Q: The target is a DUF3152 domain-containing protein from Streptomyces, possibly just one domain of it: MPASGPGTFTVARAGVTKSGKGEPYRVEVEDGIGVDPDRAAEDIAAILADPRGWSHGGERSFRQVTDKSAGLVVKIGTAATTDRLCGAYGLKTRGEVNCRGGEQVMVNLKRWQLGSPQFDGPVAEYRALIINHEVGHWLGRGHETCPGKGRPAPAMMQQIDGLKGCVANAWPYDAKGRYLGGPKVP

The starting binder is a nanobody, numbered sequentially along its chain: QVQLVESGGGLVQAGGSLRLSCAASGRTFFGFRMAWFRQAPGKEREFVAAVNGDGDADYADSVKGRFTISRDNAKNTVFLQMNSLKPEDTAVYYCAAARPYVPVGAPEKYKYWGQGTQVTVSS

Computed backbone of the complex, before any changes:
């Protein structure tokens, strides 16, 4: 897995709908990093559409586009490129984490491919946590912390830093549509 | 194409109530903060209330406890319930929308605006 790349991106085209409802978003993958843009877009679309995600059982929807109409841009890039893009927004990702800057979600390739030592679950679930956490910031949510031992860790919790007695969890809502939150932190 | 259209303004006596509505069309707004601003003659446009797509709300100190903002995402509609109205609430009320990560009370950061609806509170 490369630690740096050319900083150029390919826009994913699979799953694009020309018209319809939903918040328009675009998926981009840094060139030469061993991630297929269309496969990544399929995974991201599935996460955004999941009723436990921010779609909240279809109350909200997302629509993949390829053009400037995107109000949300999800980028997957190397650790070095992520640090540079996040740093332009004053955020320090230190080669290890993801960020949201403005309309952009910057996904660190290391997290996308390897998950996190603190997240006791499949990498696919950690990918869901990445997308839900950063899109949560895009929606205007700040960080949260564990609401109590044995409870689901909020999607807005920085779970890469440890679970503080919570159970690892990728989703903002449970199967009944109840928000899985915790105390706000600065 | 994108429109915000306010309704529900009018003349009301002090102590009365009004409910403003803002119908949004031309795009989905679930990823936007929806807000009400107001402008009295000779004054700057000022923040009144805002609500994010998830229902989280903010209020100006001058209206806390009297006004309630809400939204119906399915109908793309935002409401402002105004109770215990005072003559100083007299203004043109504007519906506006911005991304939630910009400052809530900064009118220059709001991308979409309605034409406004007049609220007049008589003493």
């Amino acid at each position: 897995m490369p630690a740096s790349g050319p900083g150029t991106f390919t826009v994913a085209r699979a799953g694009v709908t020309k018209s319809g409802k939903g918040e328009p978003y675009r998926v981009e993958v840094e060139d030469g990093i061993g991630v297929d843009p269309d496969r990544a877009a399929e995974d991201i679309a599935a996460i955004l559409a999941d009723p436990r995600g921010w779609s909240h059982g279809g109350e909200r929807s997302f629509r993949q586009v390829t053009d400037k109409s995107a109000g949300l841009v999800v980028k997957i890039g190397t650790a070095a490129t992520t640090d540079r893009l996040c740093g332009a927004y004053g955020l320090k990702t230190r080669g290890e984490v993801n960020c949201r800057g403005g309309e952009q979600v910057m996904v660190n390739l290391k997290r996308w491919q390897l998950g996190s030592p603190q997240f006791d679950g499949p990498v696919a679930e950690y990918r869901a946590l990445i997308i839900n956490h950063e899109v949560g910031h895009w929606l205007g949510r700040g960080h949260e912390t564990c609401p109590g031992k044995g409870r689901p860790a909020p999607a807005m919790m920085q779970q890469i830093d440890g679970l503080k007695g919570c159970v690892a969890n990728a989703w903002p809502y449970d199967a009944k549509g109840r928000y899985l939150g915790g105390p706000k932190v600065p | 194409q994108v429109q915000l259209v306010e309704s529900g303004g009018g003349l009301v006596q002090a102590g009365g109530s009004l409910r403003l509505s803002c119908a949004a069309s031309g795009r989905t707004f679930f990823g936007f903060r929806m807000a009400w601003f107001r402008q009295a003659p000779g004054k700057e446009r000022e923040f009144v209330a805002a609500v994010n797509g998830d229902g989280d709300a903010d209020y100006a100190d001058s209206v806390k406890g009297r006004f309630t903002i809400s939204r119906d995402n399915a109908k793309n509609t935002v409401f402002l319930q105004m109770n215990s109205l005072k003559p100083e609430d007299t203004a043109v009320y504007y519906c506006a929308a911005a991304r939630p990560y910009v400052p809530v009370g900064a009118p220059e950061k709001y991308k979409y605006w309605g034409q406004g609806t007049q609220v007049t509170v008589s003493s």

Where do they meet?

A: The target's site includes Glu23, the Arg60 to Phe62 stretch, helical Trp138 and Leu139, and nearby Gly140 and Arg141, along with Arg100 and Lys184. All three nanobody CDR loops reach it. The structures and binding effects here are all computed, not measured.

Q: In CDR1, binder Phe30 rests against target Glu23, Arg60, Ser61, Phe62 and Leu139. What does F30Y do?

A: Predicted binding is weaker, and the mutant has no reliable pose. The added hydroxyl may be hard to accommodate beside the nonpolar Phe62 and Leu139.

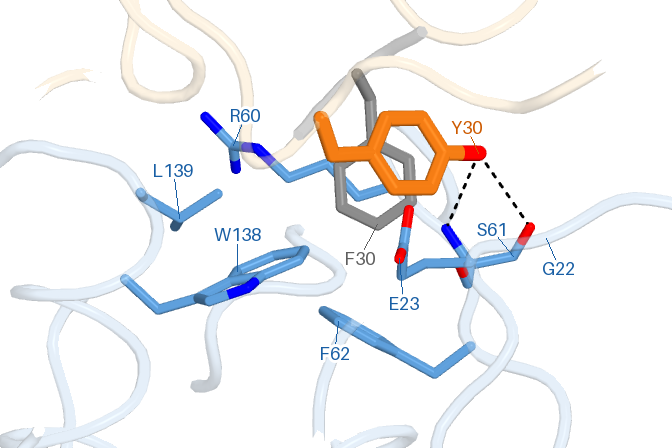
F30Y near target Arg60, Phe62 and Leu139, with the old side chain gray, the new one orange and target residues blue. Only one of the repeated predictions is pictured each time, with dashes for its possible hydrogen bonds; only those that persist from model to model count as bonds in the text.

Q: Binder Asp54, in CDR2, lies against target Arg141 and forms a salt bridge with it. What about D54Q?

A: The mutant is predicted to bind far worse, and its placement is uncertain. Glutamine is longer and neutral, so losing the charge pair is the likely cost.

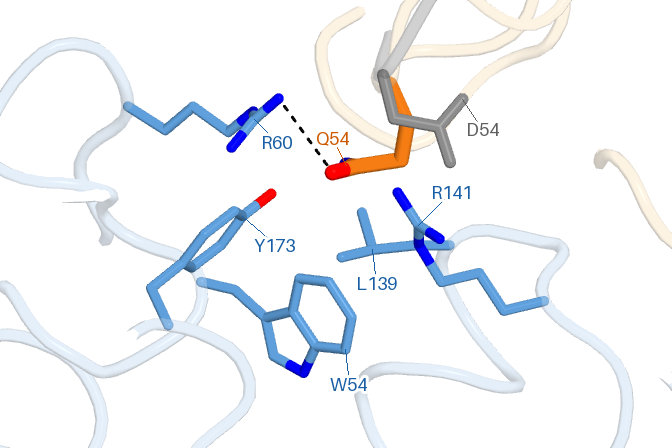
D54Q with target Arg60, Arg141 and Tyr173.

Q: Binder Gly31, in CDR1, only grazes target Glu23, Trp138 and Leu139. How does G31D fare?

A: It is predicted to destabilize the complex greatly. No dependable pose emerges, but a carboxylate here would probably face repulsion from Glu23 and poor solvation beside the hydrophobic pair.

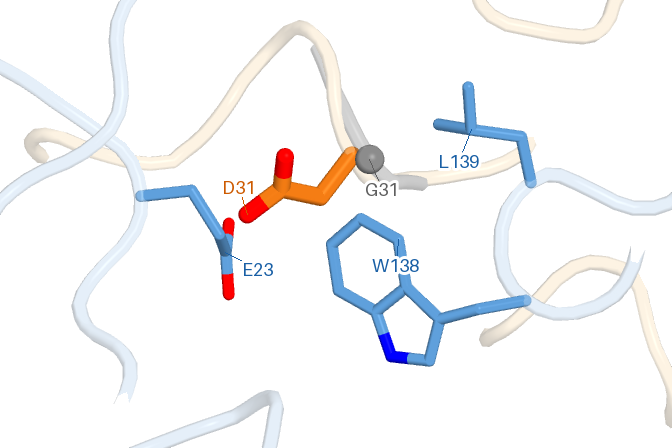
G31D laid onto the earlier design's pose, with target Glu23, Trp138 and Leu139.

Q: Binder Thr28, also in CDR1, brushes target Gly22 and Glu23. And T28S?

A: Predicted binding is stronger, making this the best design so far. Ser28 hydrogen-bonds to Glu23. Elsewhere, the backbones of binder Gly53 and Asp54 gain hydrogen bonds to target Arg60, while binder Phe30 loses touch with Glu23. Shedding threonine's branching methyl may let the loop settle differently, so serine's own bond need not be the cause.

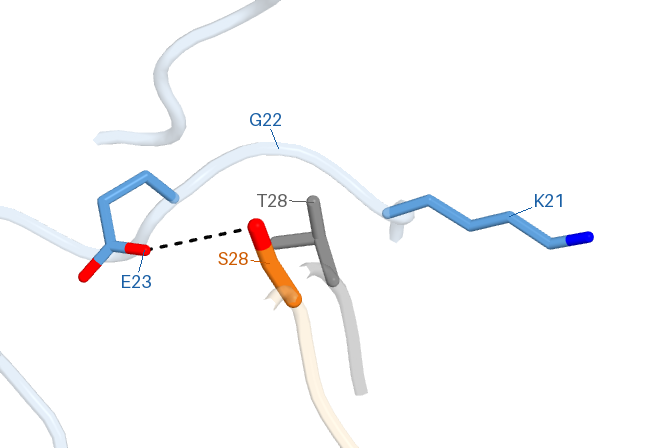
T28S with target Lys21, Gly22 and Glu23.

Q: With Ser28 kept, binder Gly53 in CDR2 meets target Arg60 through that backbone bond. What happens with G53F?

A: This mutant is predicted to bind far better and is carried forward. The ring nestles against target Trp54, Arg60, Leu139 and Arg141. It probably fills space that glycine leaves empty, covering hydrophobic surface and the arginines' aliphatic stems. The gain comes even though the backbone bonds to Arg60 disappear, as does a salt bridge from binder Arg99 to target Glu103.

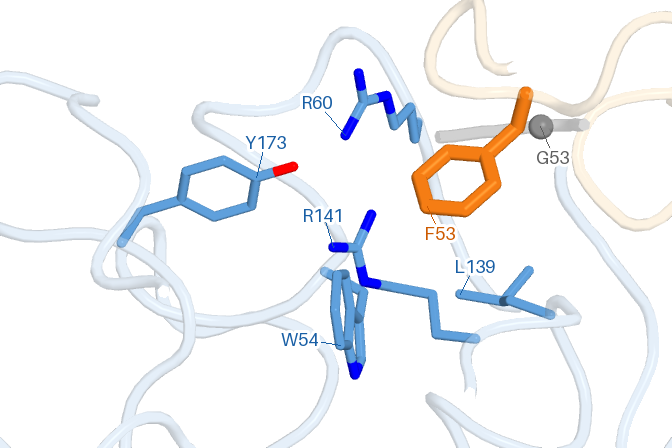
G53F with target Trp54, Arg60, Leu139 and Arg141.

Q: Binder Gly31 still makes only glancing contact with target Glu23, Trp138 and Leu139. What does G31A do?

A: The mutation is predicted to be helpful, and the best design so far now carries T28S+G53F+G31A. The methyl sits against Glu23 and Trp138, plausibly filling a small gap without adding charge. Binder Ser28 now hydrogen-bonds to both the side chain and backbone of Glu23, while binder Arg27 gives up its salt bridge there.

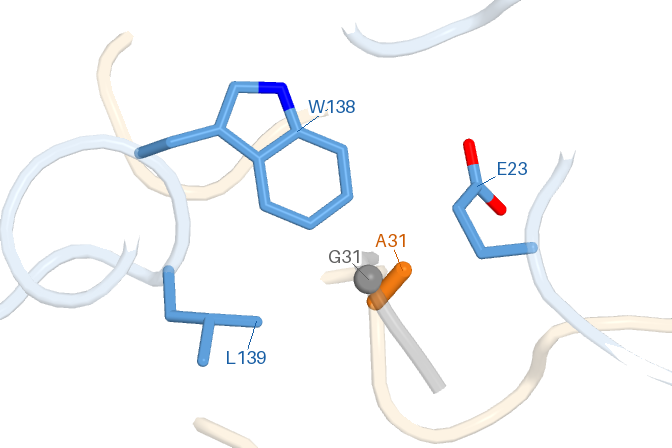
G31A with target Glu23, Trp138 and Leu139.

Q: In this design, binder Phe30 contacts target Glu23, Arg60, Phe62 and Leu139. How about F30H?

A: Predicted binding is much weaker, with no trustworthy pose. Histidine's smaller, polar ring is probably a poor substitute on this partly hydrophobic patch.

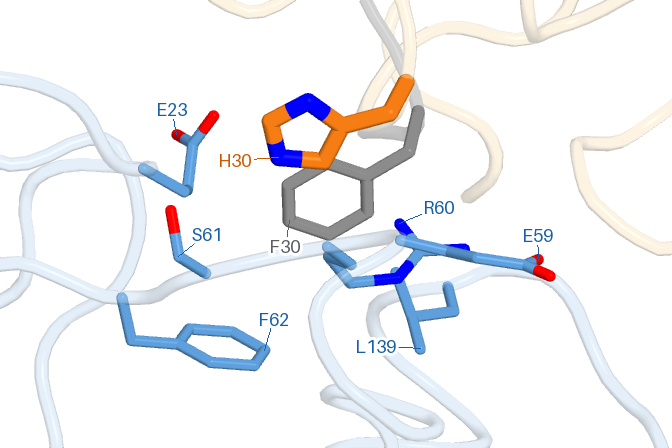
F30H with target Glu23, Arg60, Phe62 and Leu139.

Q: And F30Y, replacing the same ring in this newer background?

A: It is predicted to bind far worse. Tyr30 touches target Arg60 and hydrogen-bonds to the Ser61 backbone, but loses Glu23, Phe62 and Leu139. Satisfying the hydroxyl seems to draw the ring away from its nonpolar partners.

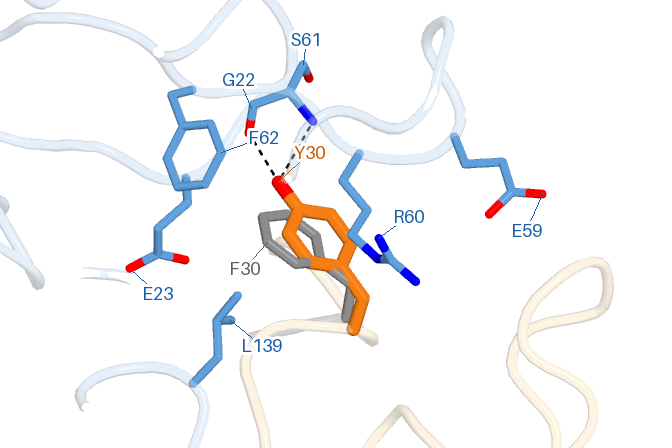
F30Y with target Arg60, Ser61, Phe62 and Leu139.

Q: Binder Phe53 lies against target Trp54, Arg60, Leu139 and Arg141. What comes of F53L?

A: Predicted binding is about the same, so Phe53 stays. Leucine retains only the Arg60 contact. Binder Ser28 lets go of target Glu23, Arg27 regains its salt bridge there, and Arg99 meets target Trp138. These shifts may compensate, or hydrophobic bulk may matter more than aromaticity.

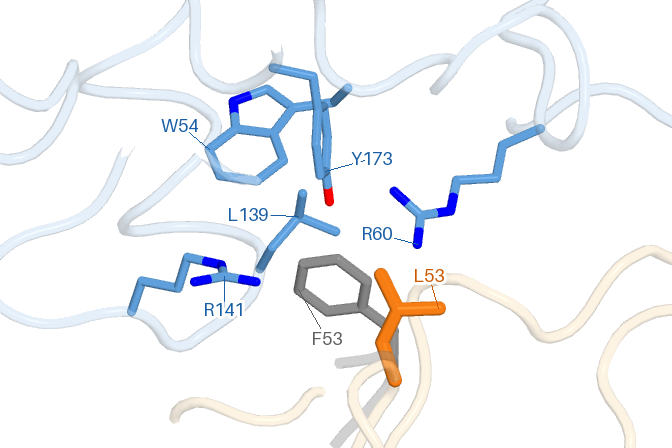
F53L with target Trp54, Arg60, Leu139 and Arg141.

Q: Binder Arg27, in CDR1, hydrogen-bonds to the backbone of target Gly20 and sits near the like-charged Arg63. What does R27K change?

A: It is predicted to be harmless but no improvement, and is not kept. Lysine loses the hydrogen bond and remains near Arg63, which suggests that the bond contributes little.

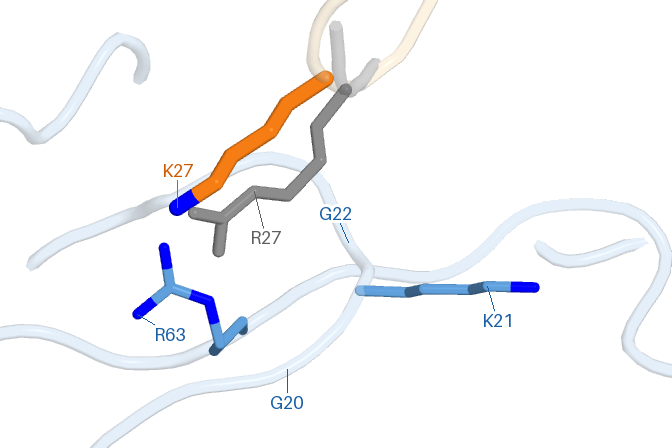
R27K with target Gly20 and Arg63.

Q: Binder Ser28 touches target Glu23 and hydrogen-bonds to its side chain and backbone. What about S28N?

A: The mutant is predicted to bind about as well, and Ser28 remains. Asparagine touches Glu23 without those bonds, so they appear dispensable. Like serine, it lacks threonine's branch next to the backbone, which may be what counts.

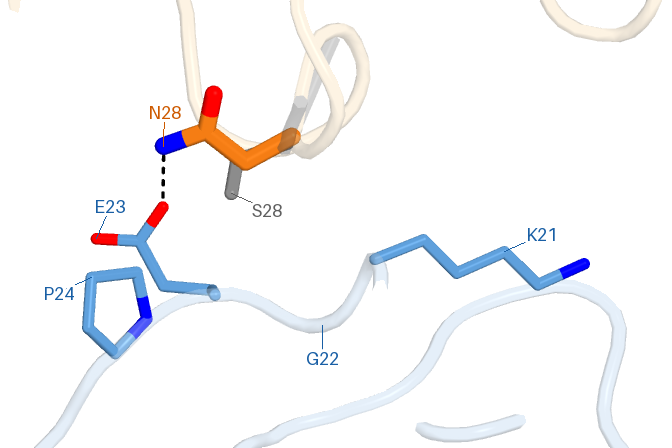
S28N with target Gly22, Glu23 and Pro24.

Q: Back at binder Arg27, beside target Gly20 and Arg63, how does R27T fare?

A: Predicted binding is essentially unchanged, so the best design so far stands. Threonine makes no lasting target contact. Losing the hydrogen bond and relieving the repulsion may cancel out, or both may be minor.

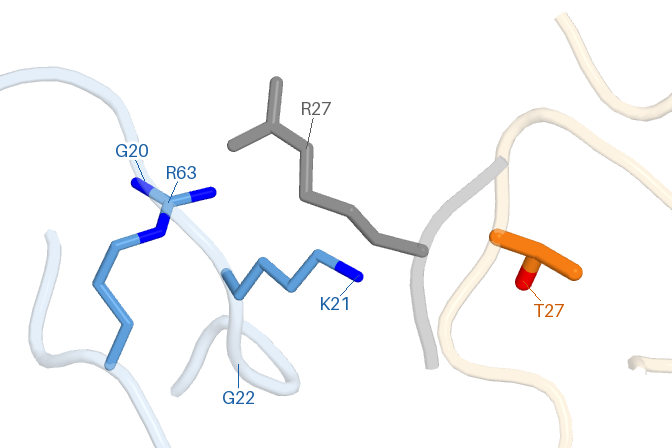
R27T with target Gly20 and Arg63.

Q: Binder Ala31 sits against target Glu23 and Trp138. What is the effect of A31T?

A: It is predicted to be harmful. Threonine also reaches target Leu139, and binder Arg99 meets Trp138, but binder Phe30 loses Glu23. A branched side chain may crowd this spot and nudge its neighbor.

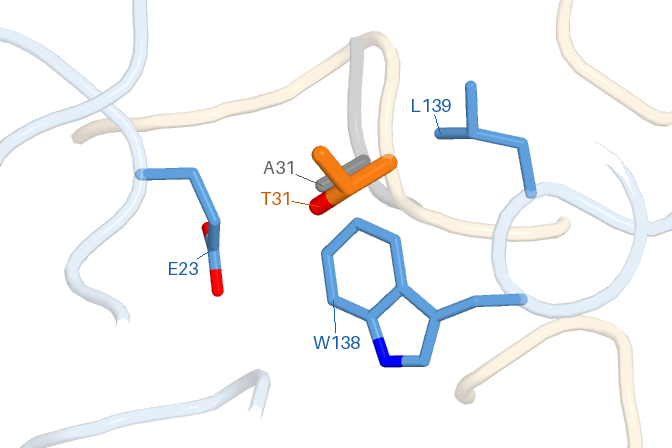
A31T with target Glu23, Trp138 and Leu139.

Q: In CDR3, binder Tyr101 contacts target Arg100, Gly102 and Trp138. What does Y101L do?

A: Predicted binding is far weaker. Leucine keeps Arg100 and picks up target Gly140, but loses Gly102 and Trp138. CDR1 contacts also shift, with binder Ser28 trading target Glu23 for a backbone bond to Lys21. Leucine probably cannot span the surface that the flat, longer tyrosine covers.

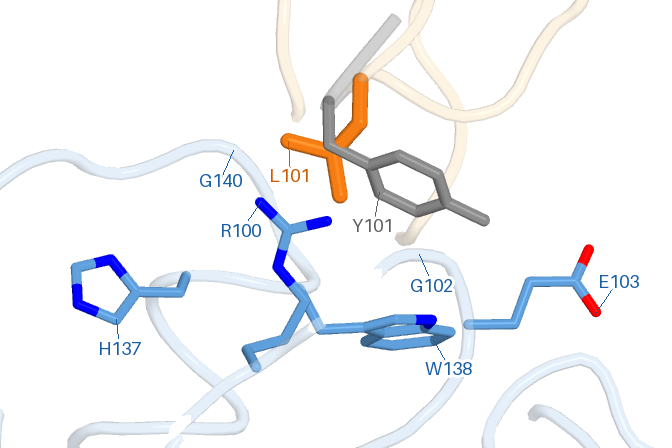
Y101L with target Arg100, Gly102, Trp138 and Gly140.

Q: What about A31M, at the binder alanine next to target Glu23 and Trp138?

A: That mutant is predicted to bind worse. Methionine adds contacts with target Arg60, Phe62 and Leu139, and binder Asn52 bonds to the Leu139 backbone, while binder Ser28 comes off Glu23. The long side chain may intrude on the patch that binder Phe30 occupies. Touching more residues does not guarantee a better fit.

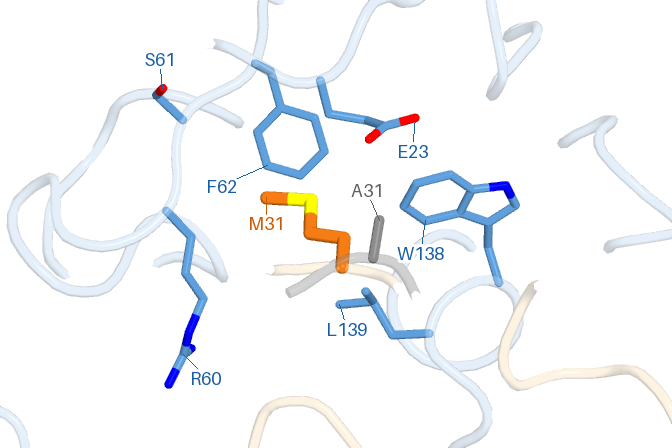
A31M with target Glu23, Arg60, Phe62, Trp138 and Leu139.

Q: Binder Arg27 still bonds to target Gly20 near Arg63, and binder Asp56 in CDR2 forms a salt bridge with target Lys184. What does R27L+D56Q do?

A: Together they are predicted to stabilize the complex, and both enter the best design so far. Leu27 has no persistent target contact, and Gln56 hydrogen-bonds to Lys184. Removing the positive charge near Arg63 could help, though threonine does that too without a gain. Neither mutation appears alone, so the credit cannot be assigned, and the contacts offer no clear explanation.

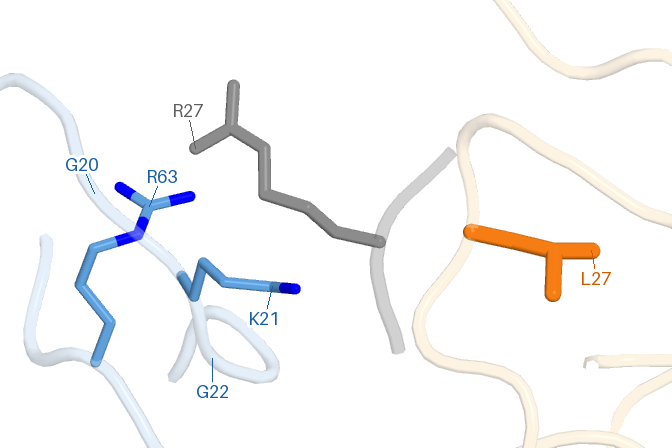
R27L with target Gly20 and Arg63.

Q: With that pair in place, binder Tyr101 still touches target Arg100, Gly102 and Trp138. How does Y101L fare here?

A: It is again predicted to be very harmful, so tyrosine stays. Leucine contacts Arg100 and target Gly140, and binder Arg99 gains a salt bridge to target Glu103. Ser28 keeps its contacts this time, which points to the loss of tyrosine's own interactions as the likely cause.

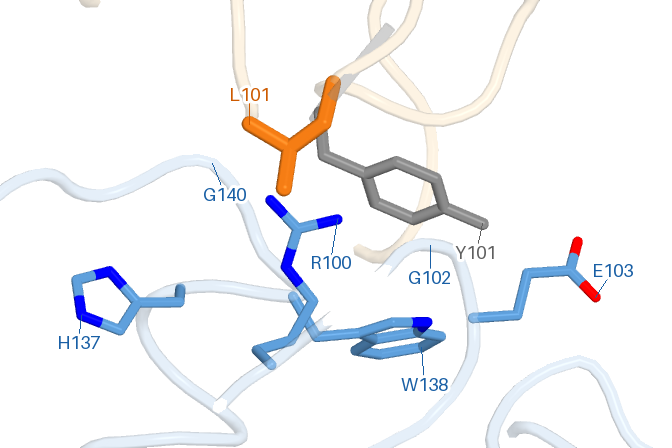
Y101L with target Arg100, Gly102, Glu103 and Trp138.

Q: Which design is best overall?

A: R27L+T28S+G31A+G53F+D56Q is predicted to bind far better than the start, with a confidently modelled interface. Its sequence is: QVQLVESGGGLVQAGGSLRLSCAASGLSFFAFRMAWFRQAPGKEREFVAAVNFDGQADYADSVKGRFTISRDNAKNTVFLQMNSLKPEDTAVYYCAAARPYVPVGAPEKYKYWGQGTQVTVSS

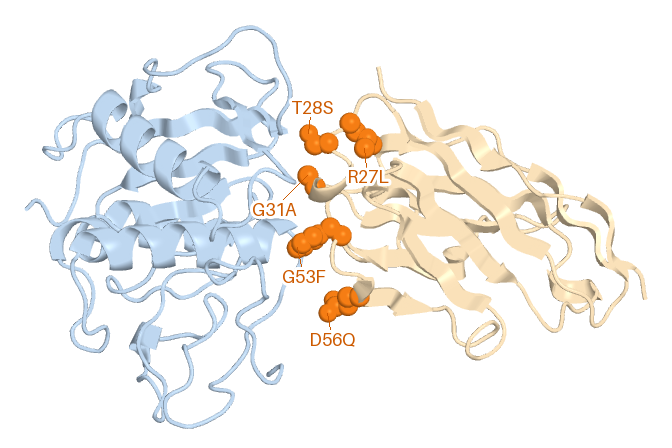
The whole final complex, with the target pale blue, the binder pale orange and side chains that differ from the start as orange spheres.

Q: What does this target want from a binder?

A: The predictions favor nonpolar packing around target Trp138 and Leu139, flanked by charge pairs. On the binder, that means phenylalanine at 30, a small alanine at 31, a bulky hydrophobic residue such as phenylalanine or leucine at 53, and tyrosine at 101. They also favor keeping Asp54 opposite target Arg141. Binder Arg99 pairs with target Glu23, and Pro100 covers target Leu139 and Gly140, though neither is varied here.

The edges look more forgiving. Binder position 28 accepts serine or asparagine, 27 tolerates varied side chains, and neutral glutamine can serve at 56, at least alongside Leu27. The predictions argue against polar rings at 30, an acidic or larger residue at 31, glutamine at 54 and leucine at 101.